Side-chain replacements in a nanobody against a Peribacillus DUF1878 family protein

The starting design was a nanobody (VHH) modelled against a DUF1878 family protein from Peribacillus, with all three CDRs resting on a patch of helices and a connecting loop. Every structure and outcome reported here was computationally predicted, and none was tested by experiment.

Target sequence: MNQEEKIKELEYELFLLKHAFFKLQASMAPNLKSRYYELLSHGFTEQEVSELDRFFMWVYGTKNYPTKEEMRKKMADIKNMEMEELHIASVKKILLAYQADGVFPVIDFILEDFQNVDVNTEK

Starting nanobody: QVQLVETGGGLVQPGGSLRLSCTASGFSVRLYNMYWVRQAPGKGLEWLSEIKRIEGETSYADSVKGRFTISRDNAKNTLYLQMNSLQPDDTAVYFCAKVNPALMSLDPSSFYWGQGTQVTVSS

In silico complex, binder last:
């Protein structure tokens, strides 16, 4: 098996594992707040996660927090998406998952502008 | 969209007083650091004052300390600059400003600006 064929096989195994995990999560832990779950669910690459984490560190160091629309725009730009393709509810869910991990204290301050955002609009 | 509109400028005699207003839309002034900046004819930007988010800690440039007071009214979403003991050297266009942190920079290009309001101090 050449390297290209092995990569395709691994990608298919990852696809199966991912979909089995999401089925399990929906059945047994529908309210899971996990950073890695939300990053996986939204298809973040390693570089995109690194850019997002760097942004959070920069915001923490300068104390200049984004508005909810600025946060949405930044996250969409990192993902190379149009802002309209990334719902504000999804942005809040990712932030809540980061908050639950507790690694970035800045998230608490960013979330102050999200108080009126309903995370259940995707259902 | 973030918008800032400065008002209250005008002609005043030396020793006089003015109060500038900055009405903000698209964000709550309580949640973000805000600034007053001026530009005298033929000069660069001079950063005059900051009011920090939430608790409202203030700071001032030495050139205006003791004469100028930054404040805000969260209910009106408005920032103020009370200017006392005005002198001809205070003649400038006055701007309020807020950071757009998405650019991860504190250069003037990373700020939202109002149109400015002219203050002229002359006999």
């Amino acid at each position: 098996m050449n390297q290209e064929e092995k990569i395709k096989e691994l990608e298919y195994e990852l696809f199966l594992l991912k979909h089995a995990f999401f089925k399990l999560q929906a059945s047994m832990a529908p309210n899971l707040k996990s950073r890695y779950y939300e990053l996986l669910s939204h298809g973040f690459t390693e570089q995109e996660v690194s850019e997002l984490d760097r942004f959070f560190m920069w915001v923490y160091g300068t104390k200049n927090y984004p508005t909810k629309e600025e946060m949405r725009k930044k996250m969409a730009d990192i993902k190379n998406m149009e802002m309209e393709e990334l719902h504000i509810a999804s942005v809040k869910k990712i932030l809540l998952a980061y908050q639950a991990d507790g690694v970035f204290p800045v998230i608490d301050f960013i979330l102050e502008d999200f108080q009126n955002v309903d995370v259940n609009t995707e259902k | 969209q973030v918008q800032l509109v400065e008002t209250g400028g005008g002609l005043v005699q030396p020793g006089g007083s003015l109060r500038l207003s900055c009405t903000a839309s698209g964000f709550s002034v309580r949640l973000y650091n805000m600034y007053w900046v001026r530009q005298a004819p033929g000069k660069g930007l001079e950063w005059l004052s900051e009011i920090k988010r939430i608790e409202g800690e203030t700071s001032y440039a030495d050139s205006v300390k003791g004469r100028f007071t930054i404040s805000r009214d969260n209910a009106k979403n408005t920032l103020y600059l009370q200017m006392n003991s005005l002198q001809p050297d205070d003649t400038a266009v006055y701007f309020c400003a807020k950071v757009n942190p998405a650019l991860m920079s504190l250069d003037p290009s990373s700020f939202y600006w109002g149109q400015g309001t002219q203050v002229t101090v002359s006999s």

Numbering is sequential along each chain. In CDR1, L31, Y32 and N33 met the target loop K63–T67 and target E112 and D113. In CDR2, R53 formed a salt bridge with target E112. CDR3 bound target E70 through K98 and Y112, laid V99 and P101 against the loop, and placed M104 and L106 on target W58. Each variant was made from, and compared with, the best design so far, called the incumbent.

The double replacement Y32→F/V99→P improved predicted binding and became the incumbent. F32 gave up the tyrosine's hydrogen bonds to target D113 and the P66 backbone, but packed against Y65, P66, T67 and D113. P99 touched target N64 as valine had, while binder P101 gained contact with target Y65, and binder M104 with target K74. Proline may have settled CDR3 into a favorable shape, although this variant did not separate the two replacements.

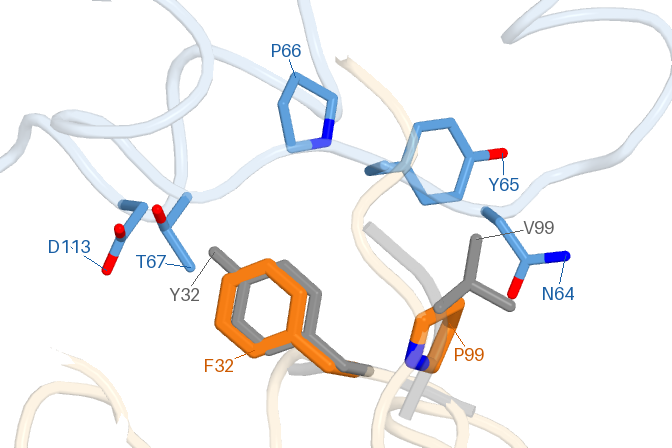
Y32→F/V99→P beside target N64, Y65, P66, T67 and D113, with old side chains gray, new ones orange and target residues blue. Here and below, any dashes link polar atoms that lie close in one sampled model; only those that persist from model to model count as bonds in the text.

L31→F was predicted to bind worse. Leucine had lain against target E112 and D113, whereas phenylalanine touched only E112, suggesting that the rigid ring fitted this surface less well.

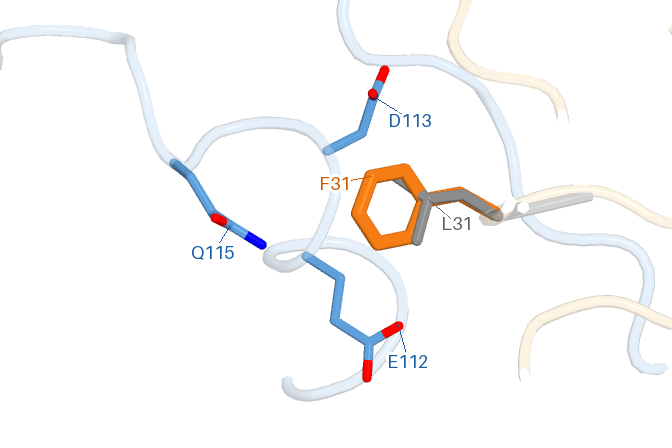
L31→F beside target E112, D113 and Q115.

With A102→V, predicted binding improved, and the replacement was carried forward. Valine preserved the backbone hydrogen bond to target K74 and the packing on E70, and leaned on K73 instead of K74. Its extra methyl groups plausibly covered more of the hydrocarbon portions of these charged side chains. Elsewhere, binder P101 exchanged target Y65 for W58, while binder N33 lost its hydrogen bond to target N64 and binder M104 left target K74.

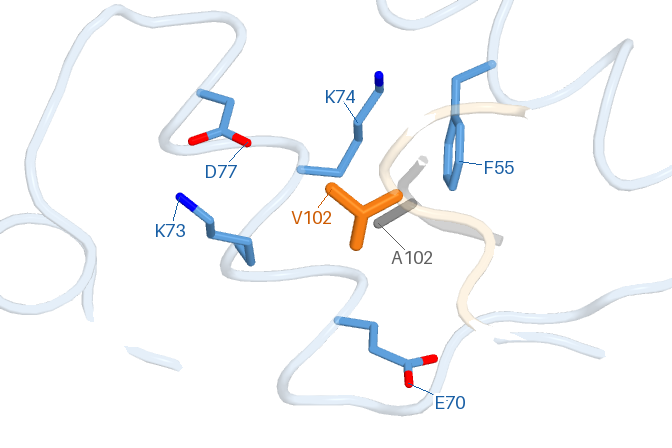
A102→V among target F55, E70, K73, K74 and D77.

R53→Q/S105→L/L106→F greatly reduced predicted binding. Q53 stayed on target Y65 but lost both the packing on F109 and the salt bridge to E112. L105, like serine, only grazed target W58, and F106 moved from W58 to target N64. The losses at binder positions 53 and 106 could both have contributed.

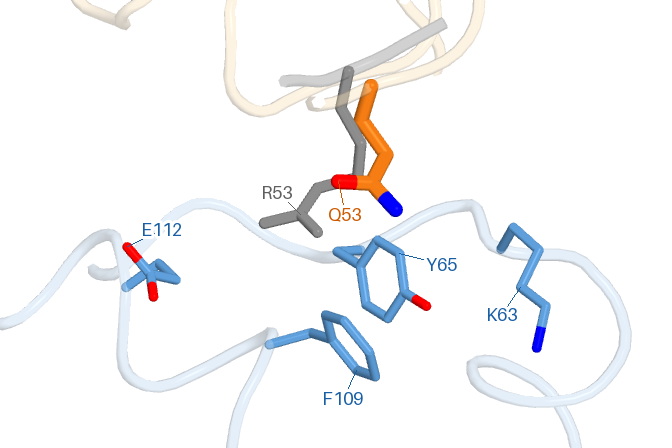
R53→Q near target K63, Y65, F109 and E112.

M34→L/E55→R/Y112→H left predicted binding essentially unchanged and was not retained. Binder positions 34 and 55 had no persistent target contact before or after, and histidine took over the tyrosine's hydrogen bond to target E70. Binder P101 regained target Y65, while binder F32 lost target D113.

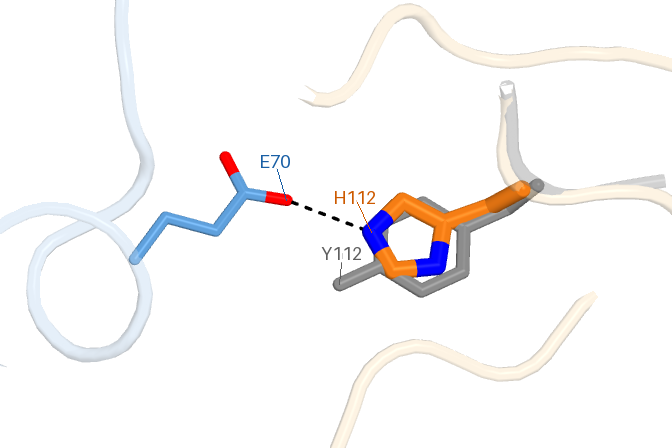
Binder Y112→H next to target E70.

D107→G was predicted to impair binding. Neither residue made lasting contact with the target, so the contacts did not explain the result.

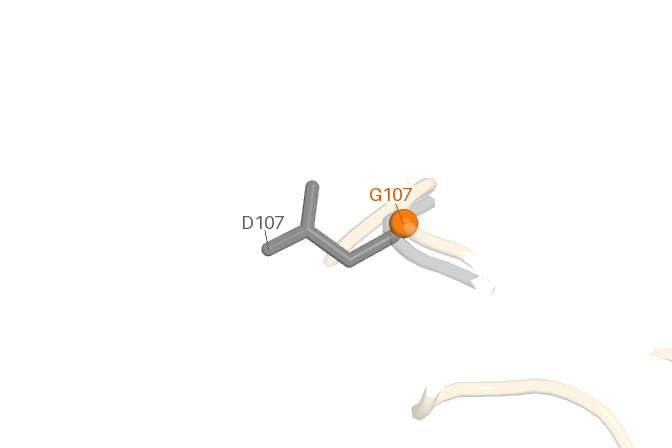
D107→G, with no target residue close enough to draw.

Tested alone, R53→Q reduced predicted binding. Glutamine again kept target Y65 and lost F109 and E112, consistent with a need for arginine's reach and positive charge. The penalty was smaller than when S105→L and L106→F accompanied it, implying that one or both had added harm.

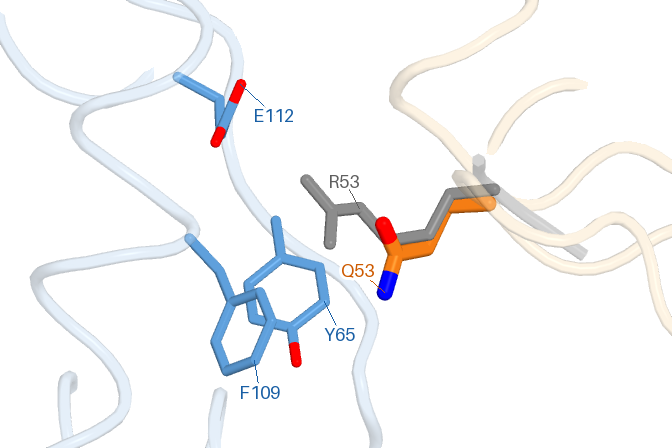
R53→Q beside target Y65, F109 and E112.

The P99→I/L106→D variant was predicted to bind worse than the incumbent. I99 maintained the contact with target N64, but D106 no longer held target W58. Putting a short carboxylate where leucine had covered an indole ring was the likelier cause, though isoleucine could have shared the blame.

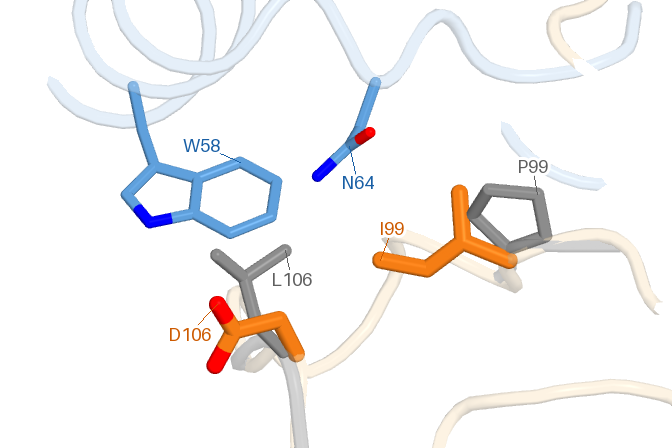
P99→I/L106→D with target W58 and N64.

P99→A made no appreciable difference to predicted binding, and proline stayed. Alanine also rested on target N64, so the proline ring appeared dispensable, and a compact side chain may have been sufficient.

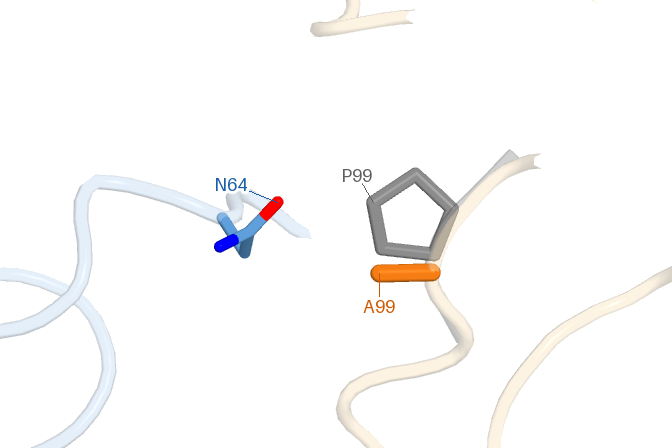
P99→A next to target N64.

K98→V sharply reduced predicted binding. Lysine had formed a salt bridge with target E70, which a short, uncharged valine cannot make. The variant could not be placed reliably on the target, suggesting that this charge pair helped anchor CDR3.

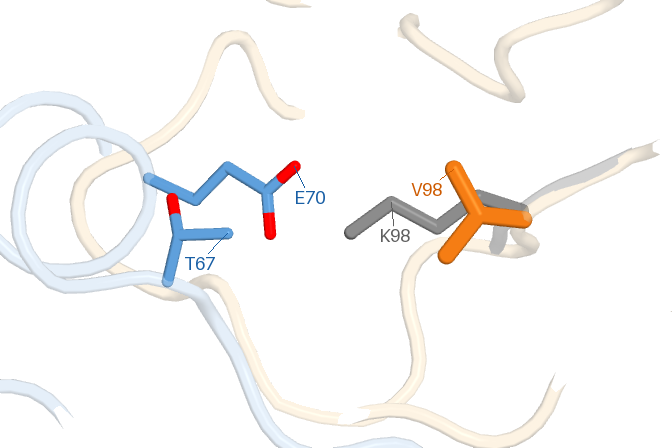
K98→V laid onto the incumbent's pose, near target T67 and E70.

K98→T/N100→R/P101→V was predicted to bind far worse and gave no dependable binding geometry. In the incumbent, K98 and N100 both met target E70, and P101 nestled among target F55, W58, N64 and P66. Losing the salt bridge might have been enough, but the individual effects were unresolved.

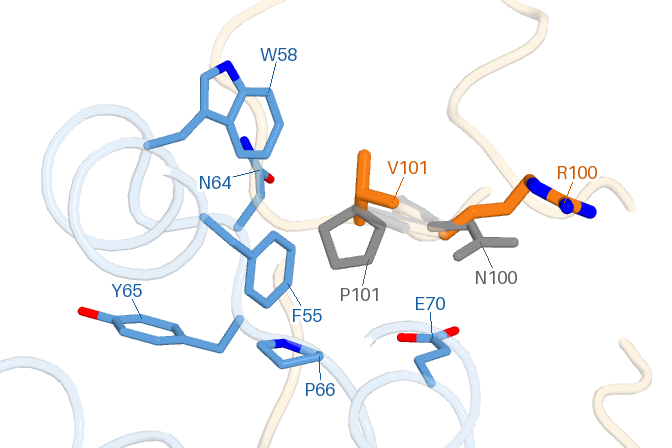
P101→V and N100→R laid onto the incumbent's pose, among target F55, W58, N64, Y65, P66 and E70.

Predicted binding was about the same after F27→L, which was not kept. Both side chains only brushed target T67. New contacts from binder M104 to target K74 and from binder L106 to target N64 brought no evident benefit.

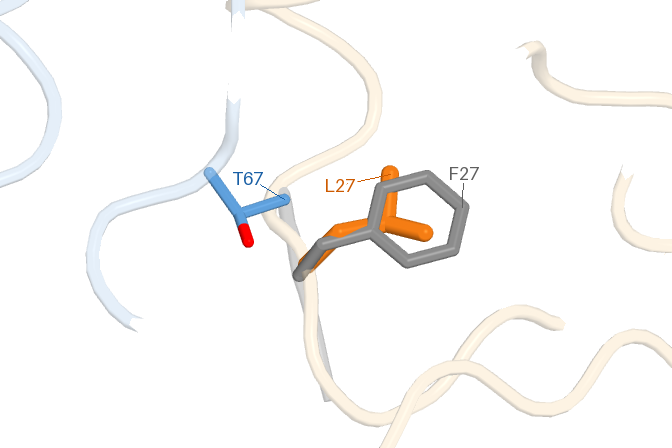
F27→L near target T67.

N100→R by itself severely impaired predicted binding and left the nanobody's placement uncertain. Asparagine had packed against target E70. Although arginine complements that residue's charge, it may have been too bulky here, or unfavorable near binder K98, which already paired with the carboxylate.

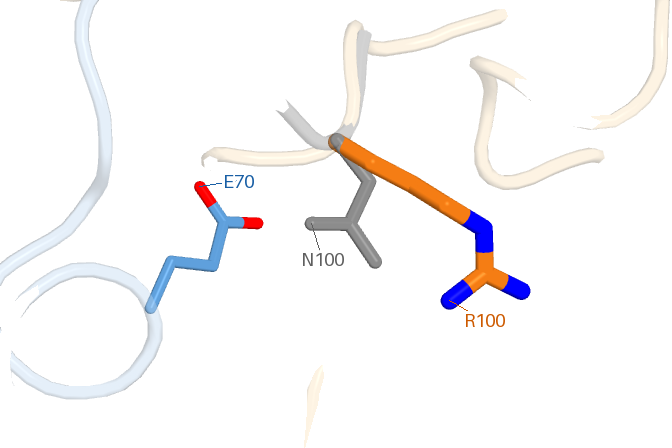
N100→R laid onto the incumbent's pose, beside target E70.

For N33→Y/P101→W, predicted binding fell steeply, and no reliable complex emerged. N33 had hydrogen-bonded to the backbone of target K63, and P101 had sat between the target's loop and its aromatic F55 and W58. Large rings could have crowded either site.

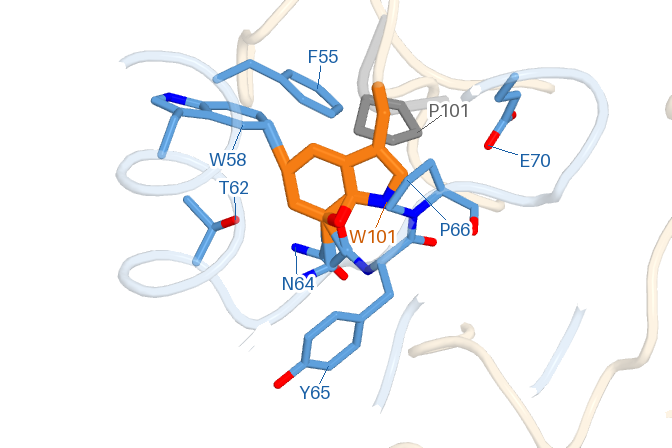
P101→W among target F55, W58, T62, N64, Y65, P66 and E70.

N100→K/S105→V/Y112→N was predicted to bind much worse, with no well-defined orientation on the target. Lysine put another long cation at binder position 100, and binder N112 may have been too short to keep the tyrosine's hydrogen bond to target E70. S105 had only skimmed target W58. The result resembled that of N100→R, without isolating a cause.

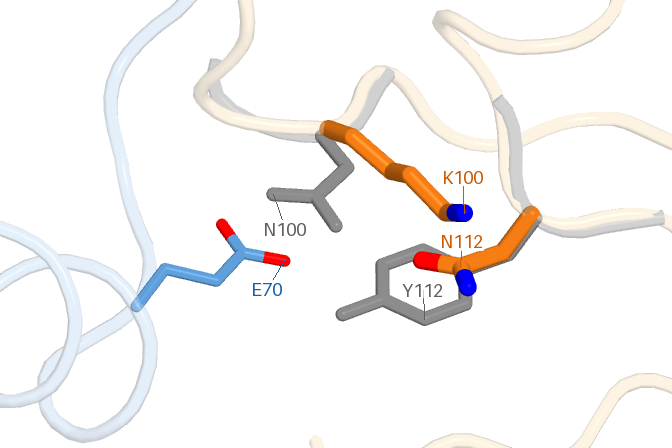
Binder N100→K and Y112→N laid onto the incumbent's pose, around target E70.

The reversion F32→Y had little effect on predicted binding, and phenylalanine remained. Tyrosine kept the packing on target Y65, P66 and T67 and restored the hydrogen bonds to D113 and the P66 backbone. The ring therefore seemed to matter more than the hydroxyl, which pointed to V99→P as the likelier source of the gain from Y32→F/V99→P.

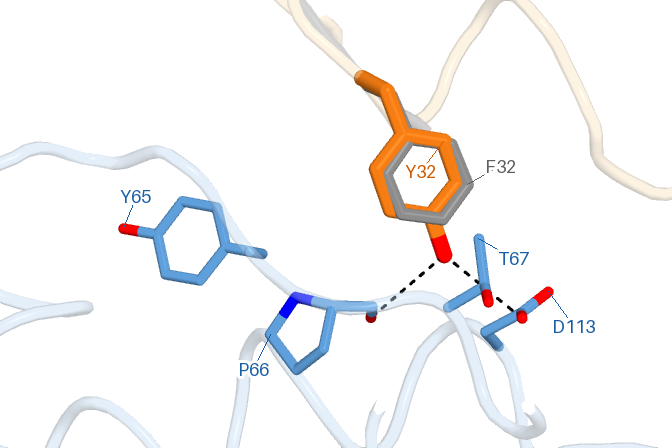
F32→Y beside target Y65, P66, T67 and D113.

M34→L/S110→G/Y112→H was predicted to bind better and replaced the incumbent. Binder H112 maintained the hydrogen bond to target E70, while positions 34 and 110 remained without sustained target contact. Binder P101, M104 and L106 gained packing on target Y65, K74 and T62, respectively. Because M34→L and Y112→H had been neutral alongside E55→R, glycine may have helped CDR3 settle closer, but it was never tested alone.

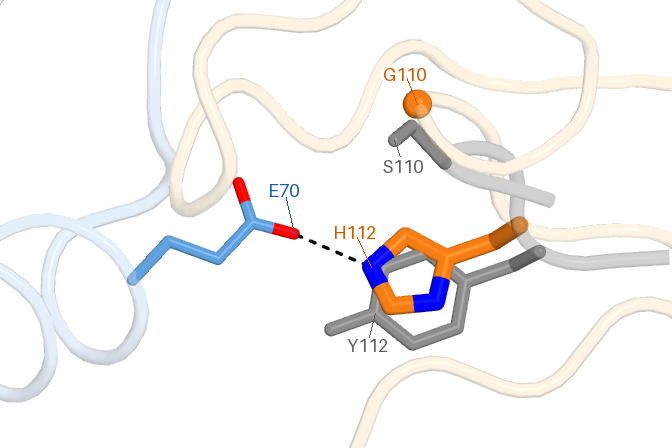
Binder Y112→H and S110→G, with target E70.

P101→F caused a large drop in predicted binding, and the variant had no trustworthy placement. Proline had been surrounded by target F55, W58, N64, Y65 and P66. A phenyl ring probably overfilled this recess, or the loop needed proline's constrained backbone. The latter would also fit the variant containing the smaller valine.

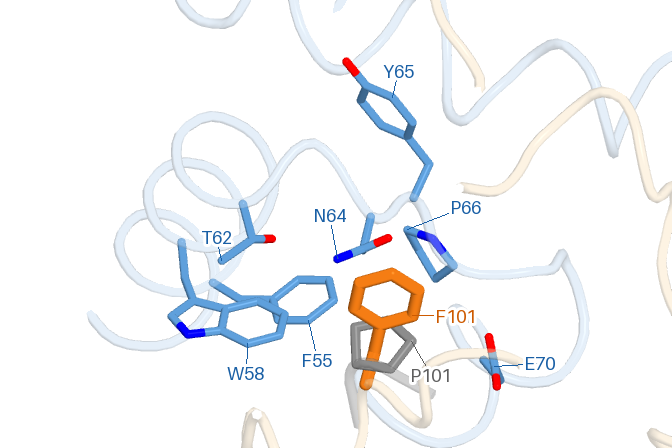
P101→F among target F55, W58, T62, N64, Y65, P66 and E70.

The best design overall carried Y32→F/M34→L/V99→P/A102→V/S110→G/Y112→H. It was predicted to bind far better than the starting nanobody, and its interface was modelled with confidence.

Final nanobody: QVQLVETGGGLVQPGGSLRLSCTASGFSVRLFNLYWVRQAPGKGLEWLSEIKRIEGETSYADSVKGRFTISRDNAKNTLYLQMNSLQPDDTAVYFCAKPNPVLMSLDPSGFHWGQGTQVTVSS

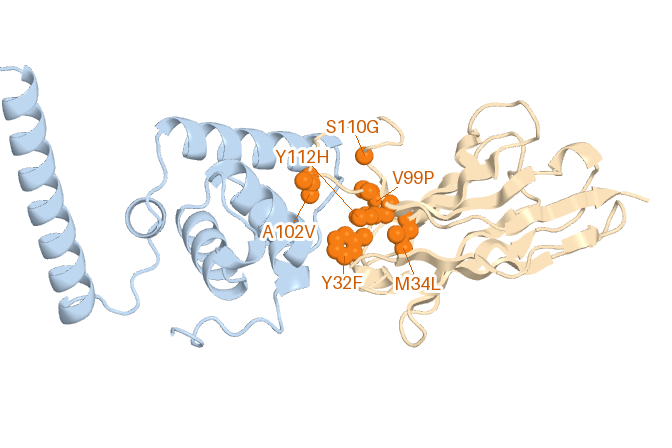
The final complex, with the target pale blue, the binder pale orange and side chains differing from the start as orange spheres.

Taken together, the predictions favored a binder organized around target E70 and the recess beside target F55 and W58. On the binder, this meant lysine at 98 for the salt bridge, asparagine at 100, proline at 101 and valine rather than alanine at 102. Histidine or tyrosine at 112 supplied a further hydrogen bond to target E70. Binder L106 and M104, the latter never varied, gave target W58 a hydrophobic cover.

Around this core, the predictions favored binder leucine at 31, phenylalanine or tyrosine at 32, and compact proline or alanine at 99, with N33 bonding to the target loop and G110 possibly helping indirectly. Arginine was preferred over glutamine at 53. In the final model it packed on target Y65 and F109 and hydrogen-bonded to the F109 backbone instead of pairing with E112. The predictions disfavored variants that removed binder K98 or P101, put long cations at 100, placed phenylalanine at 31 or glycine at 107, or drew position 106 away from target W58.